User: One asparagine, on a helix of the FeoC-like transcriptional regulator from Kushneria, is ringed by backbone hydrogen bonds from an antibody Fv. What holds the rest of the complex together?

Target: MQSLDSLELAILTRLLNTGRHQRVYVKAIEFGVPDVEFTRAIRYLYKRGLIDAIWQEKATCRPLCRLFRRPCFDCCCGRITEHGLNVVMAG

Starting Fv: VH: QVQLVQSGAEVKKPGSSVKVSCKASGYTFTSYYISWVRQAPGQGLEYLGYIIPADGDTNYNDKFKGRVTITADKSTSTAYMELSSLRSEDTAVYYCARWNPHGLGPNNFVWGQGTMVTVSS VL: DVVMTQSPLSLPVTLGQPASISCRSSQSEDAPYLSLFLYWFQQRPGQSPRRLIYKASKRDSGVPDRFSGSGSGTDFTLKISRVEAEDVGVYYCMQFLYGRATFGQGTKLEIK

Predicted structure:
Amino acid sequence: MQSLDSLELAILTRLLNTGRHQRVYVKAIEFGVPDVEFTRAIRYLYKRGLIDAIWQEKATCRPLCRLFRRPCFDCCCGRITEHGLNVVMAG
Amino acid sequence: QVQLVQSGAEVKKPGSSVKVSCKASGYTFTSYYISWVRQAPGQGLEYLGYIIPADGDTNYNDKFKGRVTITADKSTSTAYMELSSLRSEDTAVYYCARWNPHGLGPNNFVWGQGTMVTVSS
Amino acid sequence: DVVMTQSPLSLPVTLGQPASISCRSSQSEDAPYLSLFLYWFQQRPGQSPRRLIYKASKRDSGVPDRFSGSGSGTDFTLKISRVEAEDVGVYYCMQFLYGRATFGQGTKLEIK
């Protein structure tokens, strides 16, 4: 089973520590990471079903000359799912 | 080497305020929470609250809400705790502590050396 | 309000013998994941606290393997397999959940 990186674990832990019943507002700045890394981590966690989250992509996230960039966001409203809890507990 | 260095001991009168500083070094200040905990003589540990220095968000123990203010200055990597309307029961050693906001890994907590605050008439 | 209850509050022990300290959280609705946020601290006389255990059972760096933590649900235990003179001090369990740290009352470990 593929392990989570440190940012992915930190996001899950942050969401769990605020409760499991409603989405909470979290920001990339809380984790000290660029918007691109926050976006990647949130999308990955969402795609794996580990979080239930809503976000709005910002038009200001643009490709850089040496890096492929996708539309990004600096915050989301999210909560950990039961599957996400099981992954954190197993870890 | 991660260090938290606190300001020196203080003697205060009832009804006044105290502000304790906590200067951090050896790590990225904005990547960790700073928490404040106190310990009255012969007593256990008591939590006051925390700050997220990256954006200034705070969370306070309800027991101290209204009397405690926690701040951080990113330019000096220093956190502050101010306690107002001091009473004799506030006599304690006050500690700051840093921890890793990225999760539950080892080496998450580092404690300052403590600041004795004595409140007496 | 959350209460963390430690037992015993005073623990005299003979050098080389085992010691065991209990901690119970009043927060039963969070029992399935409480262990993720359960910590043990040691405070030697005249010193700042030091974390020993995180996630209920994981030793922090530099903590001797004679210290072990266990438990699930709302009930947790710190064990010292063979007490040494340097283990004298007060031991606290702590829960950090919903932005609040709650400490137990402390258990004073002394050599008989």
């Amino acid at each position: 089973m593929q392990s989570l990186d440190s940012l992915e674990l930190a996001i899950l832990t942050r969401l769990l520590n605020t409760g499991r019943h409603q989405r909470v507002y979290v920001k990339a700045i809380e984790f000290g990471v660029p918007d691109v890394e926050f976006t990647r981590a949130i999308r990955y966690l969402y795609k794996r079903g580990l979080i239930d989250a809503i976000w709005q992509e910002k038009a200001t996230c643009r490709p850089l000359c040496r890096l492929f960039r996708r539309p990004c966001f600096d915050c989301c409203c999210g909560r950990i799912t039961e599957h996400g809890l099981n992954v954190v507990m197993a870890g | 080497q991660v260090q938290l260095v606190q300001s020196g001991a203080e003697v205060k009168k009832p009804g006044s305020s105290v502000k304790v500083s906590c200067k951090a070094s050896g790590y990225t200040f904005t990547s960790y929470y700073i928490s404040w905990v106190r310990q009255a003589p012969g007593q256990g540990l008591e939590y006051l609250g925390y700050i997220i220095p990256a954006d200034g968000d705070t969370n306070y123990n309800d027991k101290f809400k209204g009397r405690v203010t926690i701040t951080a200055d990113k330019s000096t990597s220093t956190a502050y705790m101010e306690l107002s309307s001091l009473r004799s029961e506030d006599t304690a050693v006050y500690y700051c502590a840093r921890w890793n906001p990225h999760g539950l890994g080892p080496n998450n907590f580092v404690w300052g050396q403590g600041t004795m605050v004595t409140v007496s008439s | 309000d959350v209460v963390m209850t430690q037992s015993p509050l005073s623990l005299p022990v003979t050098l080389g013998q085992p010691a065991s300290i209990s901690c119970r959280s009043s927060q039963s609705e969070d029992a399935p994941y409480l262990s993720l946020f359960l910590y043990w601290f040691q405070q030697r006389p005249g010193q700042s606290p030091r974390r020993l255990i995180y996630k209920a059972s994981k030793r922090d760096s530099g903590v001797p393997d004679r210290f072990s933590g266990s438990g699930s649900g709302t009930d947790f235990t710190l064990k010292i397999s063979r007490v040494e003179a340097e283990d004298v001090g007060v031991y606290y369990c702590m829960q950090f959940l919903y932005g609040r740290a709650t400490f137990g009352q402390g258990t004073k470990l002394e050599i008989k």

Model: Every structure and outcome here comes from computing a model and assessing its interface, not from measurement. Numbering is sequential along each chain; HC and LC mark the heavy and light chains, and unprefixed residues are the target's.

The asparagine is N17, held by LC CDR3. LC CDR1 covers a nonpolar patch of L16, L85, V88 and M89, while HC D55 and HC D57 form salt bridges with K27. This Fv is the first template, meaning the best design so far, on which each trial builds.

User: What does HC Y33E do?

Model: It ranks lower than the template. The CDR1 tyrosine only grazes R14, and the glutamate variant cannot be placed reliably, so the contacts leave the drop unexplained.

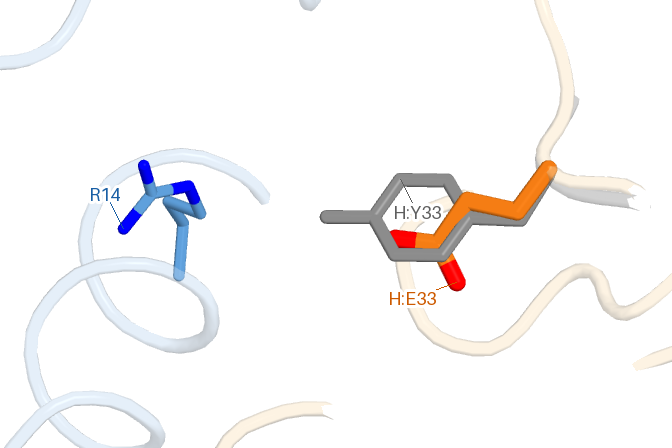
HC Y33E laid onto the template's pose near R14, with the old side chain gray, the new one orange and target residues blue. Here and below, any dashes link polar atoms that lie close in one sampled model; the text goes by what most predictions agree on, which may be fewer bonds.

User: And HC A54G/H102Y?

Model: The modelled interaction gets much stronger, and this becomes the template. In CDR3, HC H102 rests against F31, whereas the tyrosine lies along helical A10, T13, R14 and N17. HC G54 gives up most of alanine's contact with I29, but HC D55 now meets I29 and HC I52 meets E30. LC K55 also hydrogen-bonds to the G91 backbone. Broader helix coverage may explain the gain, though neither substitution is tested alone.

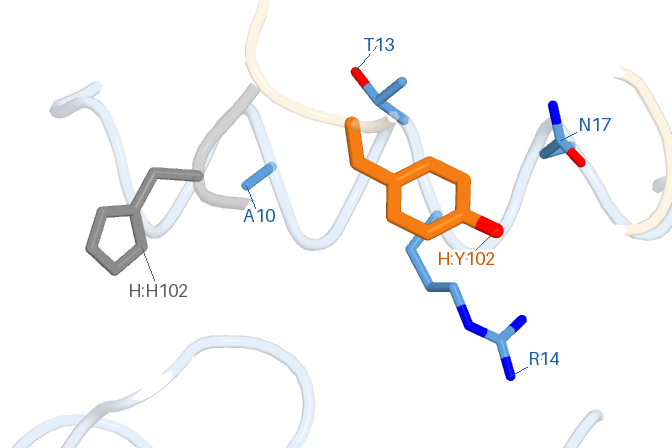
HC H102Y beside A10, T13, R14 and N17, with the old binder laid onto the new pose.

User: How about LC Y33V/F96Y?

Model: The pair underperforms in silico. LC Y33 leans on L16 and L85, which the shorter valine hardly reaches. LC Y96 keeps the backbone hydrogen bond to N17 but loses phenylalanine's packing there. Either loss could outweigh a new salt bridge between LC D30 and R20.

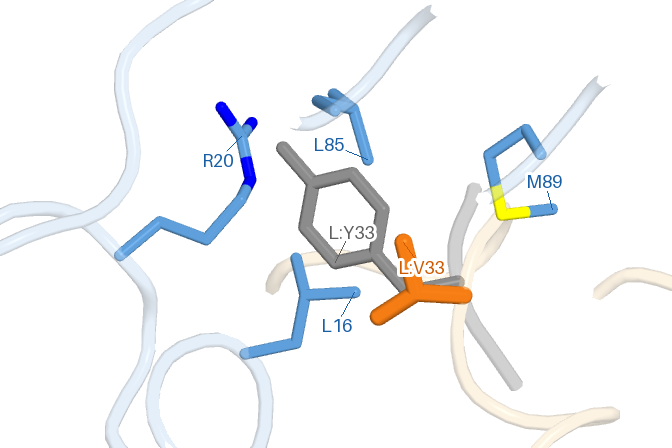
LC Y33V with L16, R20, L85 and M89.

User: What happens with HC Y102A/LC L36Y?

Model: It ranks far lower, and no dependable pose emerges. Alanine removes the ring covering the helix, while tyrosine adds bulk where leucine fits against V88 and M89. Lost packing, crowding or both could be responsible.

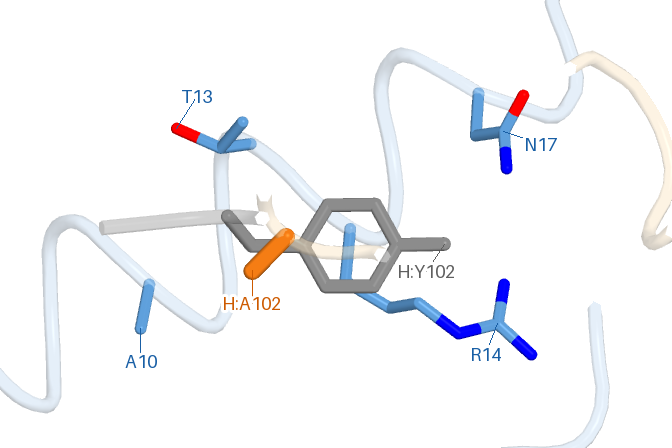
HC Y102A with A10, T13, R14 and N17.

User: And LC F96T?

Model: The modelled interaction gets much weaker. The backbone bond to N17 survives, but the small, polar threonine does not replace the ring's packing. The HC D55 contact with I29 and the LC K55 bond to G91 also vanish, suggesting that the ring helps seat the Fv.

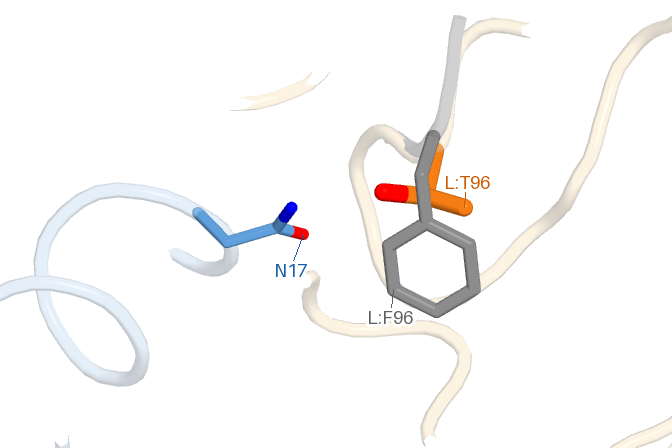
LC F96T beside N17.

User: What about HC D57A?

Model: The ranking is essentially unchanged, and the template stays. Alanine gives up a salt bridge and only skims K27. HC D55 still pairs with that lysine, and HC Y33 gains a hydrogen bond to the E30 backbone, which may cushion the loss.

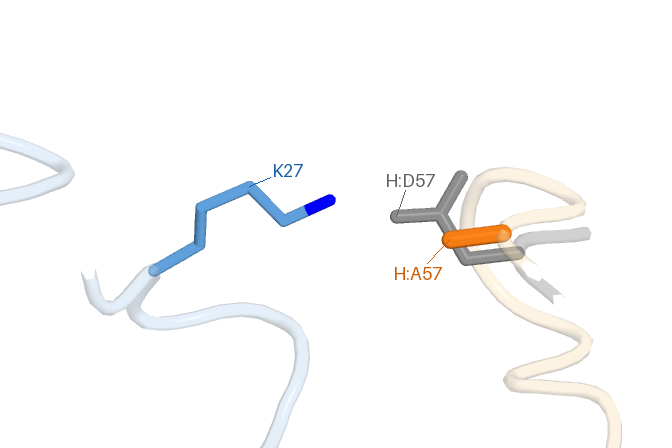
HC D57A beside K27.

User: How does HC Y33K/LC L97T fare?

Model: It underperforms by a wide margin in silico. Lysine loses tyrosine's faint contact with E30, while threonine, like leucine, just brushes N17. Contacts elsewhere with I29, E30 and G91 disappear, hinting at a wider shift that cannot be assigned to either substitution.

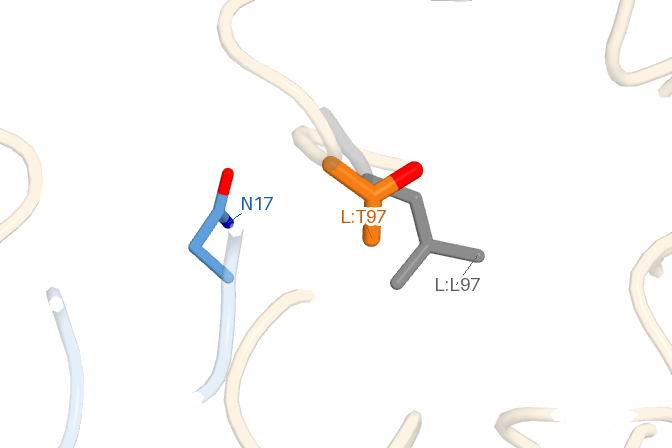
LC L97T beside N17.

User: And LC F96Y alone?

Model: This ranks lower. The backbone bond persists, but packing on N17 goes, along with the HC I52 contact to E30 and the LC K55 bond to G91. The added hydroxyl may disturb how this template sits.

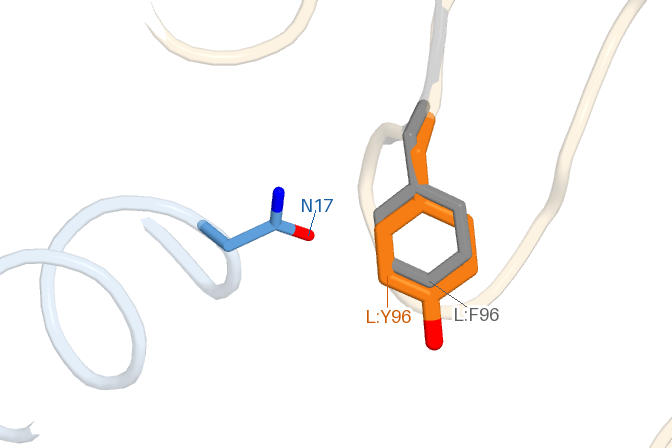
LC F96Y beside N17.

User: What comes of HC Y102Q?

Model: The variant ranks far lower. Tyrosine spans A10, T13, R14 and N17, but with glutamine the complex has no trustworthy pose. This trial isolates the position, and suggests that a flexible polar side chain cannot stand in for the broad ring.

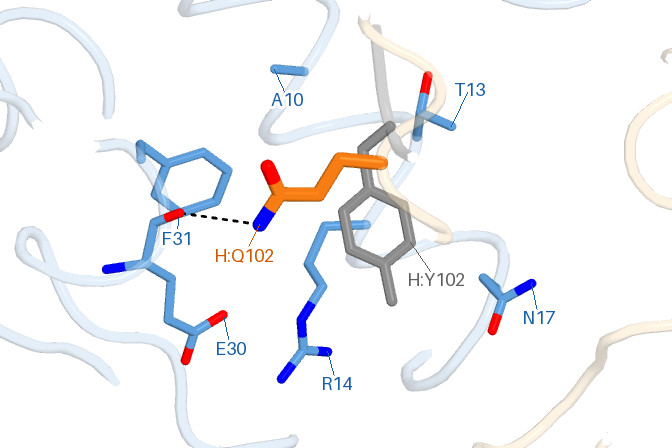
HC Y102Q with A10, T13, R14, N17, E30 and F31.

User: And LC P32E?

Model: It outperforms the template in silico and is carried forward. Proline grazes M89; glutamate also comes lightly against R20 and L85. An acid near arginine plausibly adds attraction. Packing also appears between LC Y33 and M89, and between LC L97 and N17.

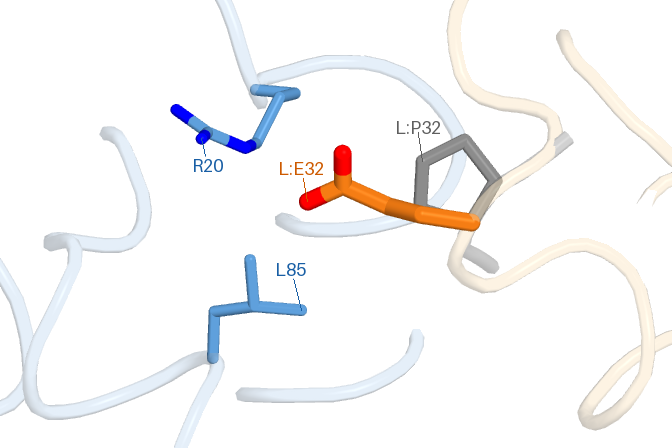
LC P32E with R20 and L85.

User: What does LC Y33D do?

Model: The modelled interaction gets weaker. Tyrosine lies against L16, R20, L85 and M89. Aspartate keeps L16 and L85 and forms a salt bridge with R20, but loses M89. This largely nonpolar patch seems to suit a ring better than a charge.

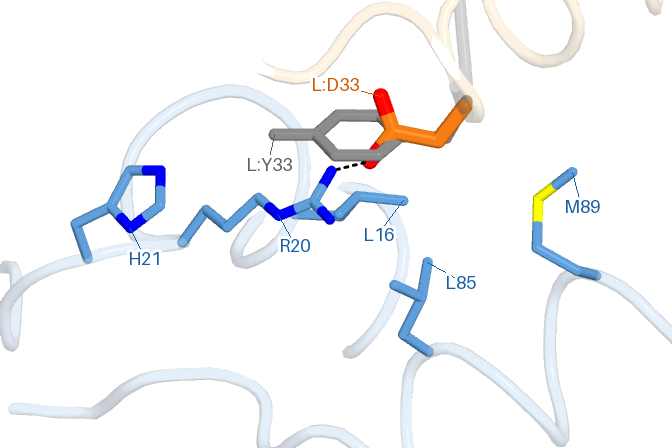
LC Y33D with L16, R20, H21, L85 and M89.

User: How about HC G54M?

Model: It ranks lower. Methionine packs against I29, which glycine scarcely reaches, but HC L104 loses its contact with T13. The extra bulk may buy local packing at the expense of CDR3's fit.

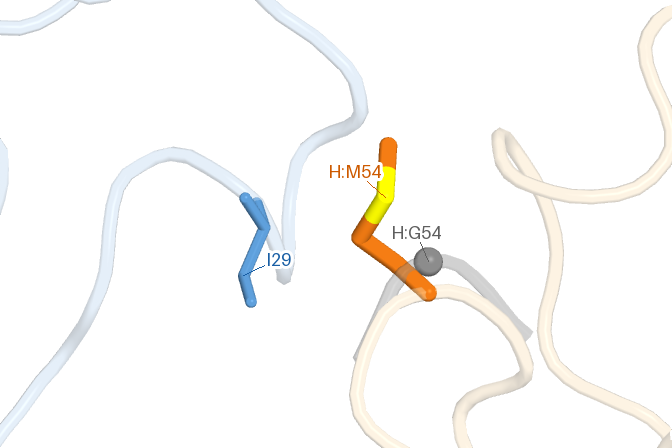
HC G54M beside I29.

User: And LC Y98K?

Model: It ranks about level and is not kept. The backbone-to-backbone hydrogen bond with N17 goes, while another backbone bond to that residue remains. The side chain appears to matter little.

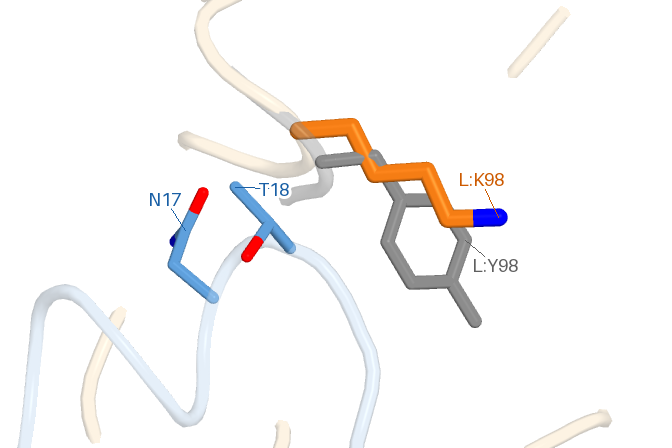
LC Y98K with N17 and T18.

User: What happens with HC G103Y?

Model: The modelled interaction gets stronger, making this the template. Glycine has no consistent contact, whereas tyrosine settles against S6, L7, A10 and F31 and hydrogen-bonds to the F31 backbone. It apparently fills unused space between helices. HC Y33 and HC N100 also gain hydrogen bonds to the E30 backbone.

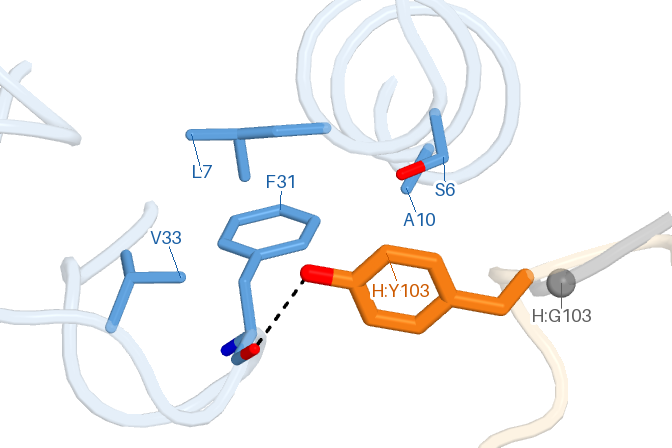
HC G103Y with S6, L7, A10, F31 and V33.

User: And LC Y98T?

Model: It performs much the same in silico, so the template stands. Threonine loses tyrosine's contact with T18, and HC Y103 slips off L7, but the backbone bonds to N17 hold. That fits a position working mainly through its backbone.

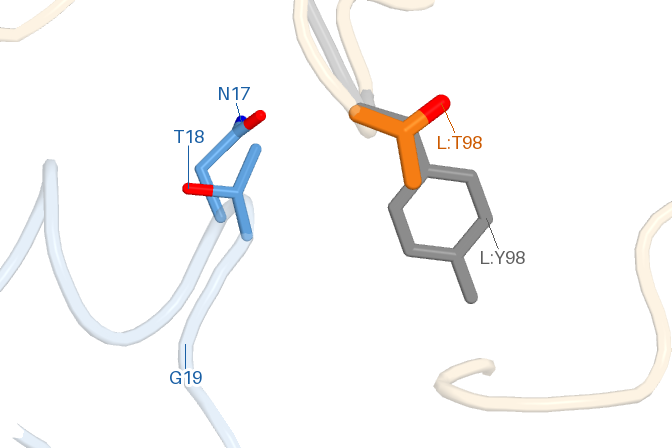
LC Y98T with N17, T18 and G19.

User: What does LC F96Y do on this template?

Model: The ranking barely moves, and phenylalanine stays. Tyrosine again keeps the backbone bond and loses the packing on N17, but nothing is lost elsewhere. Perhaps the broader interface now absorbs the change.

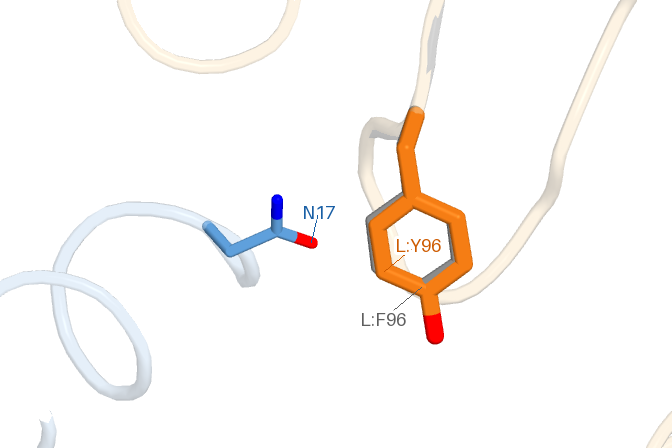
LC F96Y next to N17.

User: Which design ranks highest overall?

Model: The one carrying HC A54G/H102Y/G103Y and LC P32E. It ranks far above the start, with a confidently predicted interface in which LC E32 forms a salt bridge with R20.

Its sequence: VH: QVQLVQSGAEVKKPGSSVKVSCKASGYTFTSYYISWVRQAPGQGLEYLGYIIPGDGDTNYNDKFKGRVTITADKSTSTAYMELSSLRSEDTAVYYCARWNPYYLGPNNFVWGQGTMVTVSS VL: DVVMTQSPLSLPVTLGQPASISCRSSQSEDAEYLSLFLYWFQQRPGQSPRRLIYKASKRDSGVPDRFSGSGSGTDFTLKISRVEAEDVGVYYCMQFLYGRATFGQGTKLEIK

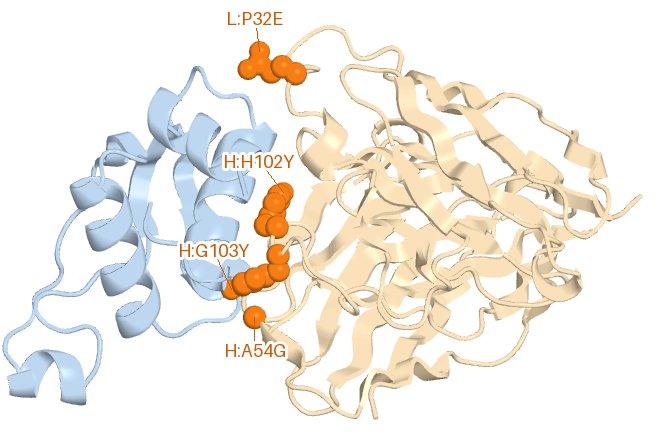
The whole final complex, target pale blue and binder pale orange, with side chains that differ from the start as orange spheres.

User: So what does this target want from a binder?

Model: The predictions favor tyrosines at HC 102, along the helix from A10 to N17, and at HC 103, against F31 and its neighbours. They favor an LC CDR3 backbone hydrogen-bonded to N17, with phenylalanine at LC 96 packed alongside. The nonpolar patch suits a ring at LC 33, with LC L36 beside it, and the acid for R20 is better placed at LC 32. Glycine outranks methionine at HC 54, while HC 57 and LC 98 tolerate the substitutions tried.

They disfavor glutamine at HC 102, threonine at LC 96 and acids at HC 33 or LC 33, and tyrosine at LC 96 is neutral at best. Above all, they favor broad aromatic packing on the helices, even over an extra salt bridge.